Student: The target is a DUF1801 domain-containing protein from a Flavobacteriales bacterium.

Target sequence: MIINKRLKRSTPSLEVYWSAIQEVRRNELSVVRNLILDVWPQAQLDMALNMPTFHLEGEPFCALADQKNFMVLYVMPYDLLNAFRNELIVQNHGRSCIRFKRLTPELLDLFDRIIKYTGSRFTESTYYGKASNAHTFLRHVPLT

Starting minibinder: QEEEEEEEEEEQYESEIEDIIIYYFIMMYFFNRFIKRKAERGEEEEVEELEKEFKEFSKEIIRRMAQIQRKYQKFRRNRRRRLRRRARRQ

A model of the two together, with the target as the first chain:
């Protein structure tokens, strides 16, 4: 299955991943990376999930990807994106991500607010699991 | 115009496939986190129930992936036919 193939892929280093990105996209993803690190200077960056992934308190909270058709910002505690749903309606987005072809000032402002909000509140997410009923969350997760 | 619309449709299929894969990995990460915490607390019945839930979730993800892949392959075959027909009319 495709999922099993993805699990078996070797993971590149951050340097290899970043250097392979086409220059225009690399510059824009670097702006978002720098934003995340400016907001959360203690964040640890690695290649979890085979993409640049930012960790707070040992937990992944967001990630950046260069994909064939889009640059993507992923939010691991994606239930927290509900706070932004009115703004996300006009964006190309999935359940846990925002896809973009160009980083506009408006999108960068949205990312700044998302990164601040989700990084400060990720332990309040149902998925980071301090609530007594966290074990049942999977039953109520709709597919896209 | 038609070619541009076909390219956008292909992009959406490809992004939907990638989104489902990444979503599954995110949920697998959370599942493993919850299992670990419940096992540390000795909550064996809750561990068993959560394992059943994730198994059913995984089956649903696989089914959804298969659906999208079938639609994507059909779209690609139809696009190839359209391009061959256009080439013959030159």

Every structure here is modeled, and every binding outcome is a prediction rather than a measurement.

What happens with proline in place of the binder's Glu14?

Tutor: Predicted affinity is far lower. Glu14 forms a salt bridge with target Lys68 and a hydrogen bond to Asn69, while the variant has no reliable docking position. Proline lacks a backbone amide hydrogen and probably disrupts the first helix.

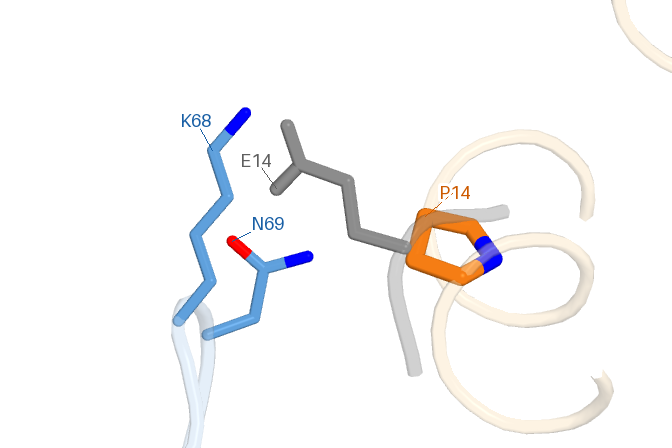
Proline (orange) in place of Glu14 (gray), with target Lys68 and Asn69 (blue). Only one of the repeated predictions is pictured each time, with dashes for its possible hydrogen bonds; the text counts only contacts that most of the models share.

Student: And phenylalanine in place of Tyr23, with glycine in place of Met27?

Tutor: The pair is predicted to boost binding and becomes the template for further swaps. Tyr23 hydrogen-bonds to target Tyr78, whereas Phe23 rests against the target's Ser96, Phe137, Pro142 and Leu143. Gly27 gives up methionine's packing on target Tyr78 and only grazes Phe137 and Leu138. Removing bulk may let the ring settle into this largely nonpolar patch, but neither swap is isolated.

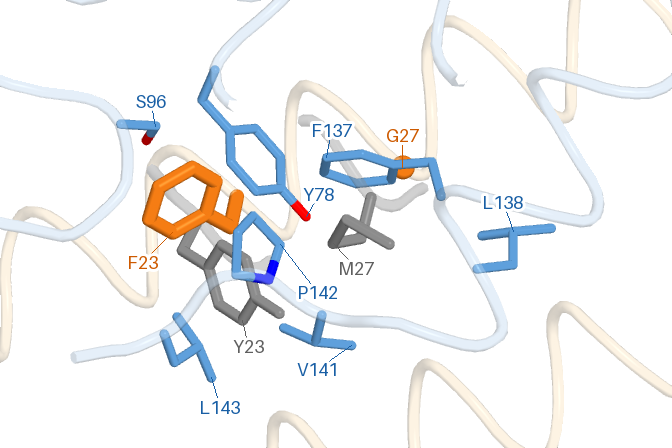
Phenylalanine and glycine in place of Tyr23 and Met27, with target Tyr78, Phe137 and Leu143.

Student: What about arginine in place of Phe25 and aspartate in place of Phe34?

Tutor: Together they are predicted to be harmless, and the template stays. Arg25 keeps contact with target Leu7 and Asn50 and hydrogen-bonds to Arg6's backbone, while Asp34 bonds to the backbone of target Ala131. These bonds may offset lost aromatic packing.

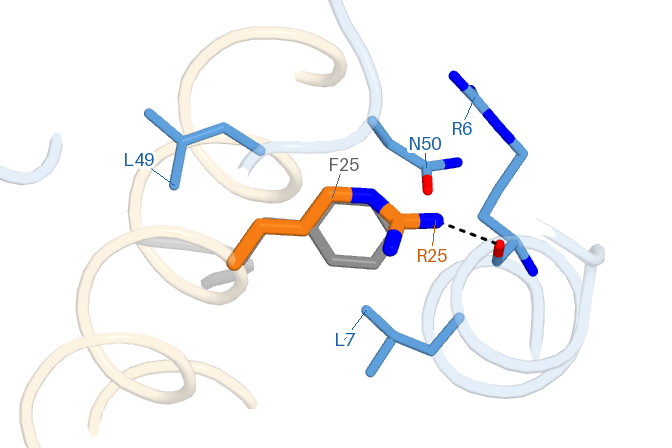
Arginine in place of Phe25, with target Arg6, Leu7 and Asn50.

Student: Phenylalanine in place of Tyr29?

Tutor: This variant is predicted to bind far more weakly. Tyr29 lies against target Ala48, Leu49 and Pro60, and the variant cannot be placed with confidence. Those contacts don't explain why removing a hydroxyl costs so much.

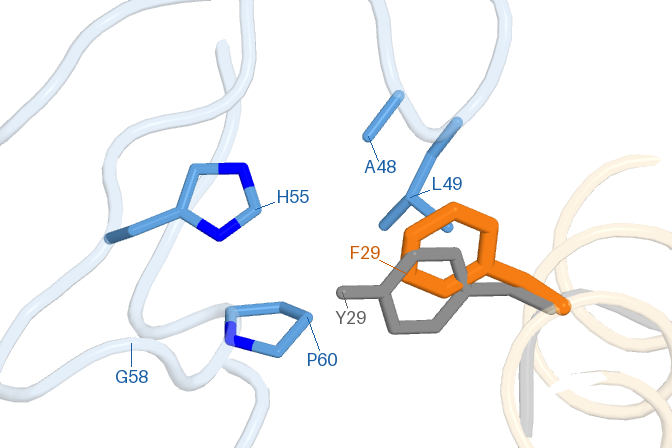
Phenylalanine in place of Tyr29, overlaid on the template's pose, with target Ala48, Leu49 and Pro60.

Student: How about threonine in place of Phe23 and isoleucine in place of Glu53?

Tutor: They are predicted to be very harmful. No dependable pose remains. Threonine is probably too small to cover Phe23's patch, and isoleucine, on the second helix, cannot reproduce Glu53's hydrogen bond to target His135 or salt bridge with Arg139. Either loss could matter.

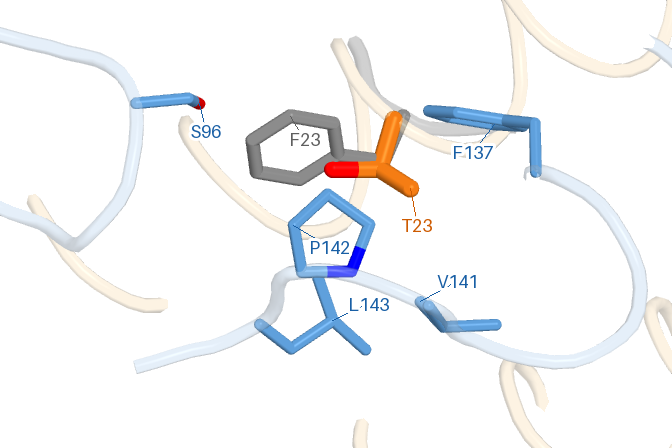
Threonine in place of Phe23, overlaid on the template's pose, with target Ser96, Phe137 and Leu143.

Student: Leucine in place of Phe25, with lysine in place of Glu53?

Tutor: Predicted affinity is lower. Leu25 still touches target Leu7 and Asn50 but loses Arg6, and Lys53 finds no stable partner. Repulsion from target Arg139 may contribute, though the swaps' effects can't be separated.

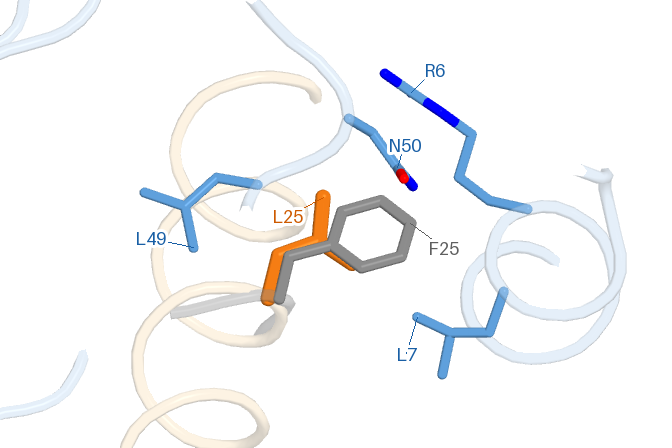
Leucine in place of Phe25, with target Arg6, Leu7 and Asn50.

Student: What does phenylalanine in place of Ile22 do?

Tutor: It is predicted to be helpful, and this variant becomes the template. The ring keeps isoleucine's contacts with target Met51 and Tyr74 and also reaches Met76. Aromatic rings pack well against methionine, so fuller coverage plausibly outweighs the hydrogen bonds lost from binder Gln12 and Asp19.

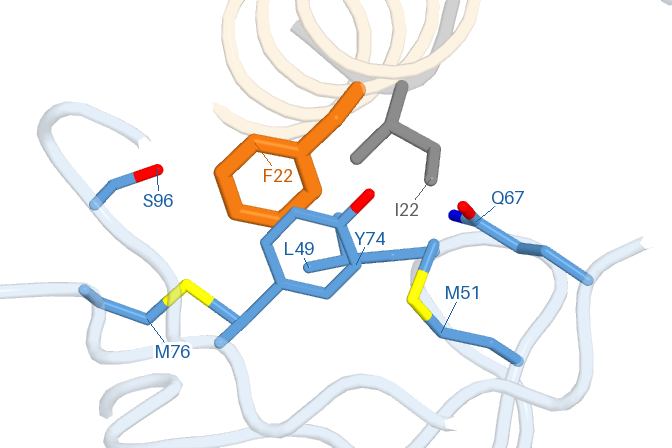
Phenylalanine in place of Ile22, with target Met51, Tyr74 and Met76.

Student: Valine in place of Asp19, plus arginine in place of Phe25?

Tutor: Predicted affinity is about the same, so neither is kept. Val19 forfeits a salt bridge with target Arg99, while Arg25 adds hydrogen bonds to the backbone of target Arg6 and Leu7. Loss and gain may cancel.

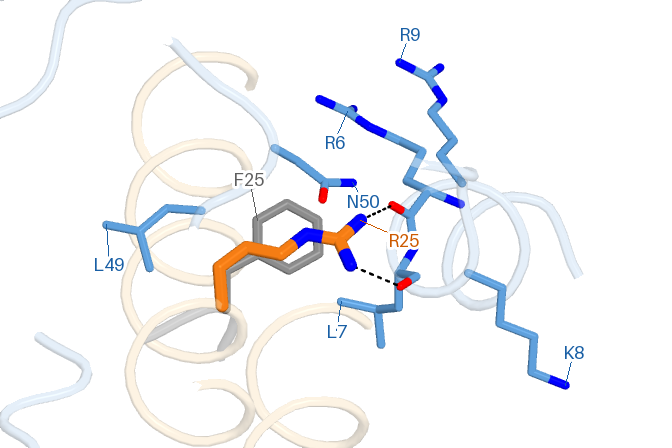
Arginine in place of Phe25, with target Arg6, Leu7, Leu49 and Asn50.

Student: And glutamate in place of Arg64?

Tutor: The swap is predicted to be harmless, leaving the template as it is. Arg64 leans on target Leu143, which glutamate only brushes. Neither that packing nor the positive charge seems essential.

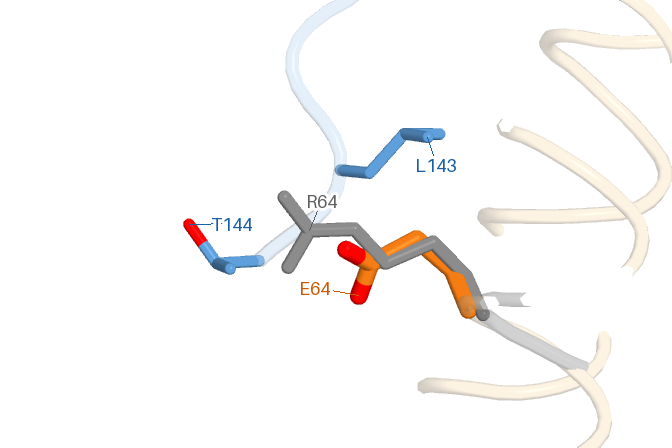
Glutamate in place of Arg64, with target Leu143 and Thr144.

Student: What about leucine in place of Phe22 and isoleucine in place of Arg64?

Tutor: These are predicted to diminish binding sharply. Leu22 touches target Met51 and Tyr74 but misses Met76, while Ile64 still meets target Leu143. Since position 64 tolerates glutamate, the missing ring is the likelier cause, though that is an inference.

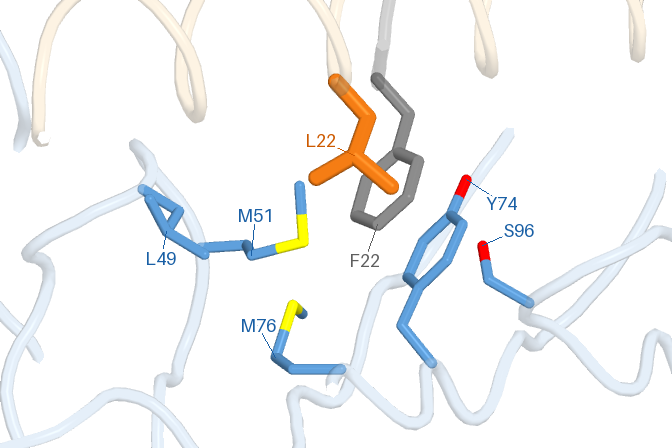
Leucine in place of Phe22, with target Met51, Tyr74 and Met76.

Student: Asparagine in place of Tyr24?

Tutor: Predicted binding is essentially unchanged, and tyrosine stays. The smaller side chain retains target Leu7 but loses Ile3, which binder Gln69 now touches, perhaps compensating.

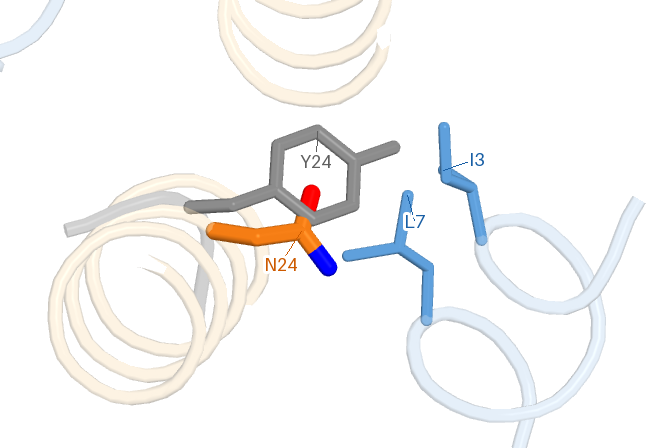
Asparagine in place of Tyr24, with target Ile3 and Leu7.

Student: How about methionine in place of Phe22, with isoleucine in place of Glu53?

Tutor: The variant is predicted to bind more weakly. Like leucine, Met22 misses target Met76. Ile53 packs against target His135, Leu138 and Arg139 but loses glutamate's hydrogen bond. Both swaps may contribute.

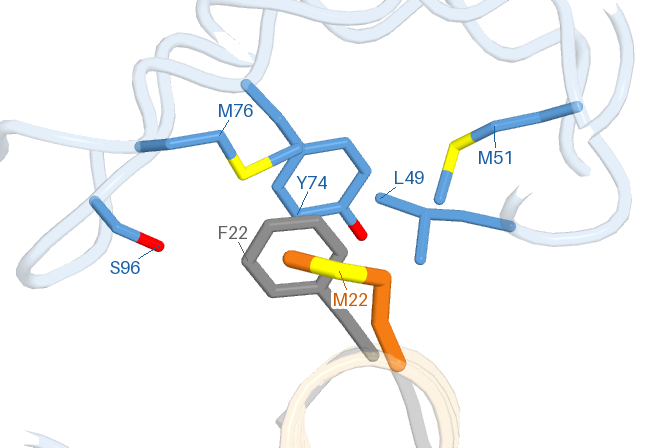
Methionine in place of Phe22, with target Met51, Tyr74 and Met76.

Student: Histidine in place of Glu14 and phenylalanine in place of Glu53?

Tutor: Predicted affinity holds level, so the template stands. His14 only skims target Lys68 and Asn69, and Phe53 trades the bond to target His135 for packing on Leu138 and Arg139. Glu14's polar contacts look dispensable, supporting the idea that proline's problem is the backbone.

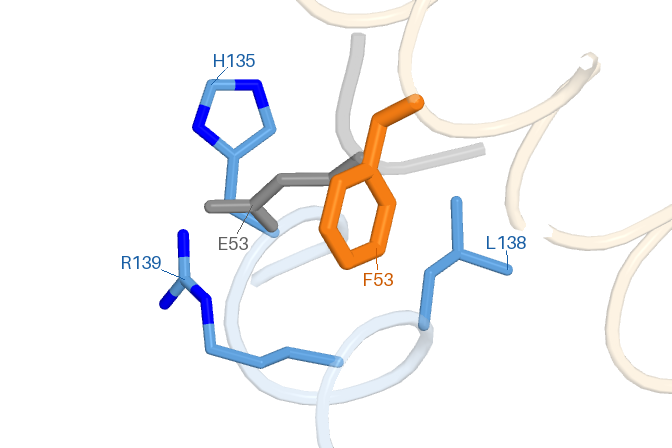
Phenylalanine in place of Glu53, with target His135, Leu138 and Arg139.

Student: And arginine in place of Phe25, with leucine in place of Ile26?

Tutor: This variant is predicted to bind more tightly and becomes the template. Arg25 keeps target Leu49 and Asn50 and hydrogen-bonds to Arg6's backbone, despite that residue's nearby positive charge. Leu26 keeps target Leu49 and Phe137 and adds Met76. Earlier pairs containing Arg25 come out level, hinting that leucine's reach matters, but no variant isolates it.

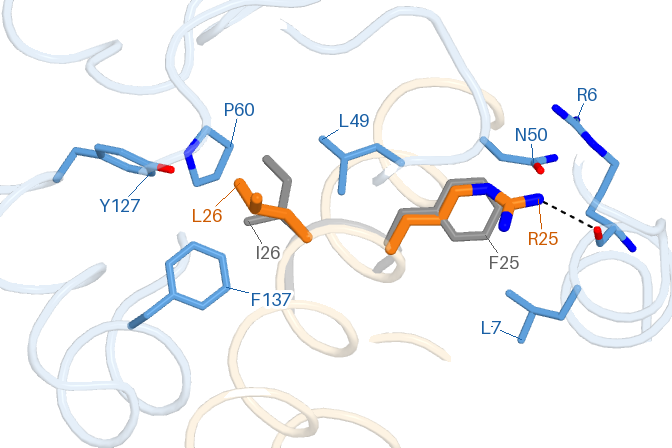
Arginine and leucine in place of Phe25 and Ile26, with target Arg6, Leu49 and Phe137.

Student: Tryptophan in place of Tyr29?

Tutor: It is predicted to be harmless but isn't carried forward. Trp29 keeps target Leu49 and Pro60 and exchanges Ala48 for Glu59. Unlike phenylalanine, tyrosine and tryptophan both carry a polar group, which may suit this spot, although neither shows a hydrogen bond to the target here.

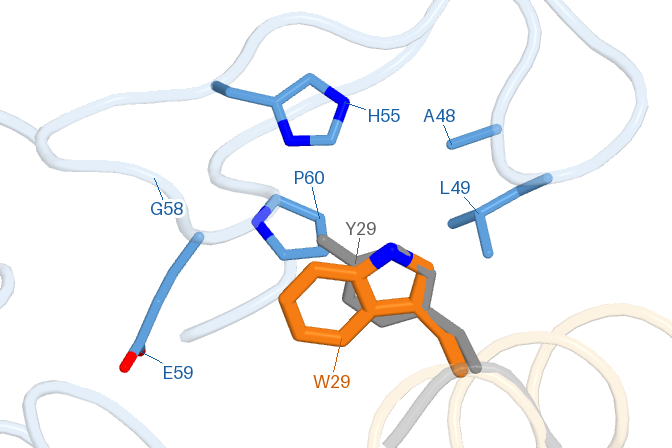
Tryptophan in place of Tyr29, with target Leu49, Glu59 and Pro60.

Student: What about leucine in place of both Met65 and Ile68?

Tutor: Predicted affinity is much the same, and the template remains. Position 65 shifts from target Ile2 and Ile3 to Ile3 and Leu7, apparently an even hydrophobic trade. Position 68 has no lasting target contact either way.

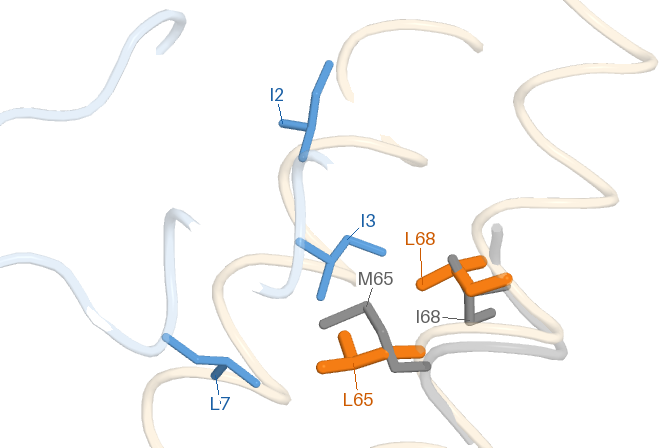
Leucine in place of Met65 and Ile68, with target Ile2, Ile3 and Leu7.

Student: Which design is best overall?

Tutor: The template carrying Phe22, Phe23, Arg25, Leu26 and Gly27. Its predicted affinity is far higher than the starting design's, and its interface is modeled with confidence.

Final sequence: QEEEEEEEEEEQYESEIEDIIFFYRLGMYFFNRFIKRKAERGEEEEVEELEKEFKEFSKEIIRRMAQIQRKYQKFRRNRRRRLRRRARRQ

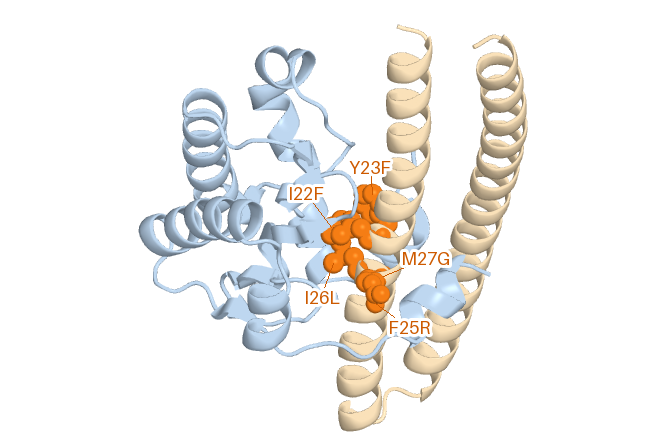
The final complex, with the target pale blue, the binder pale orange and changed side chains as orange spheres.

Student: So what does this target want from a binder?

Tutor: The predictions favor a hydrophobic center on the binder's first helix. The clearest case is phenylalanine at 22, reaching target Tyr74 and Met76, since designs with isoleucine, leucine or methionine there fare worse. Phe23 and Gly27 are favored as a pair, setting a ring against target Val141 and Leu143. So are Arg25 and Leu26, combining a hydrogen bond to the target's backbone with more packing on its Met76. Binder position 29 suits tyrosine or tryptophan.

On the second helix, Glu53 complements target His135 and Arg139, although phenylalanine is tolerated there alongside binder His14. Binder positions 24, 64, 65 and 68 appear more forgiving. The predictions argue against proline at 14 and phenylalanine at 29 and, less certainly because they come in pairs, against threonine at 23, leucine at 25, and lysine or isoleucine at 53.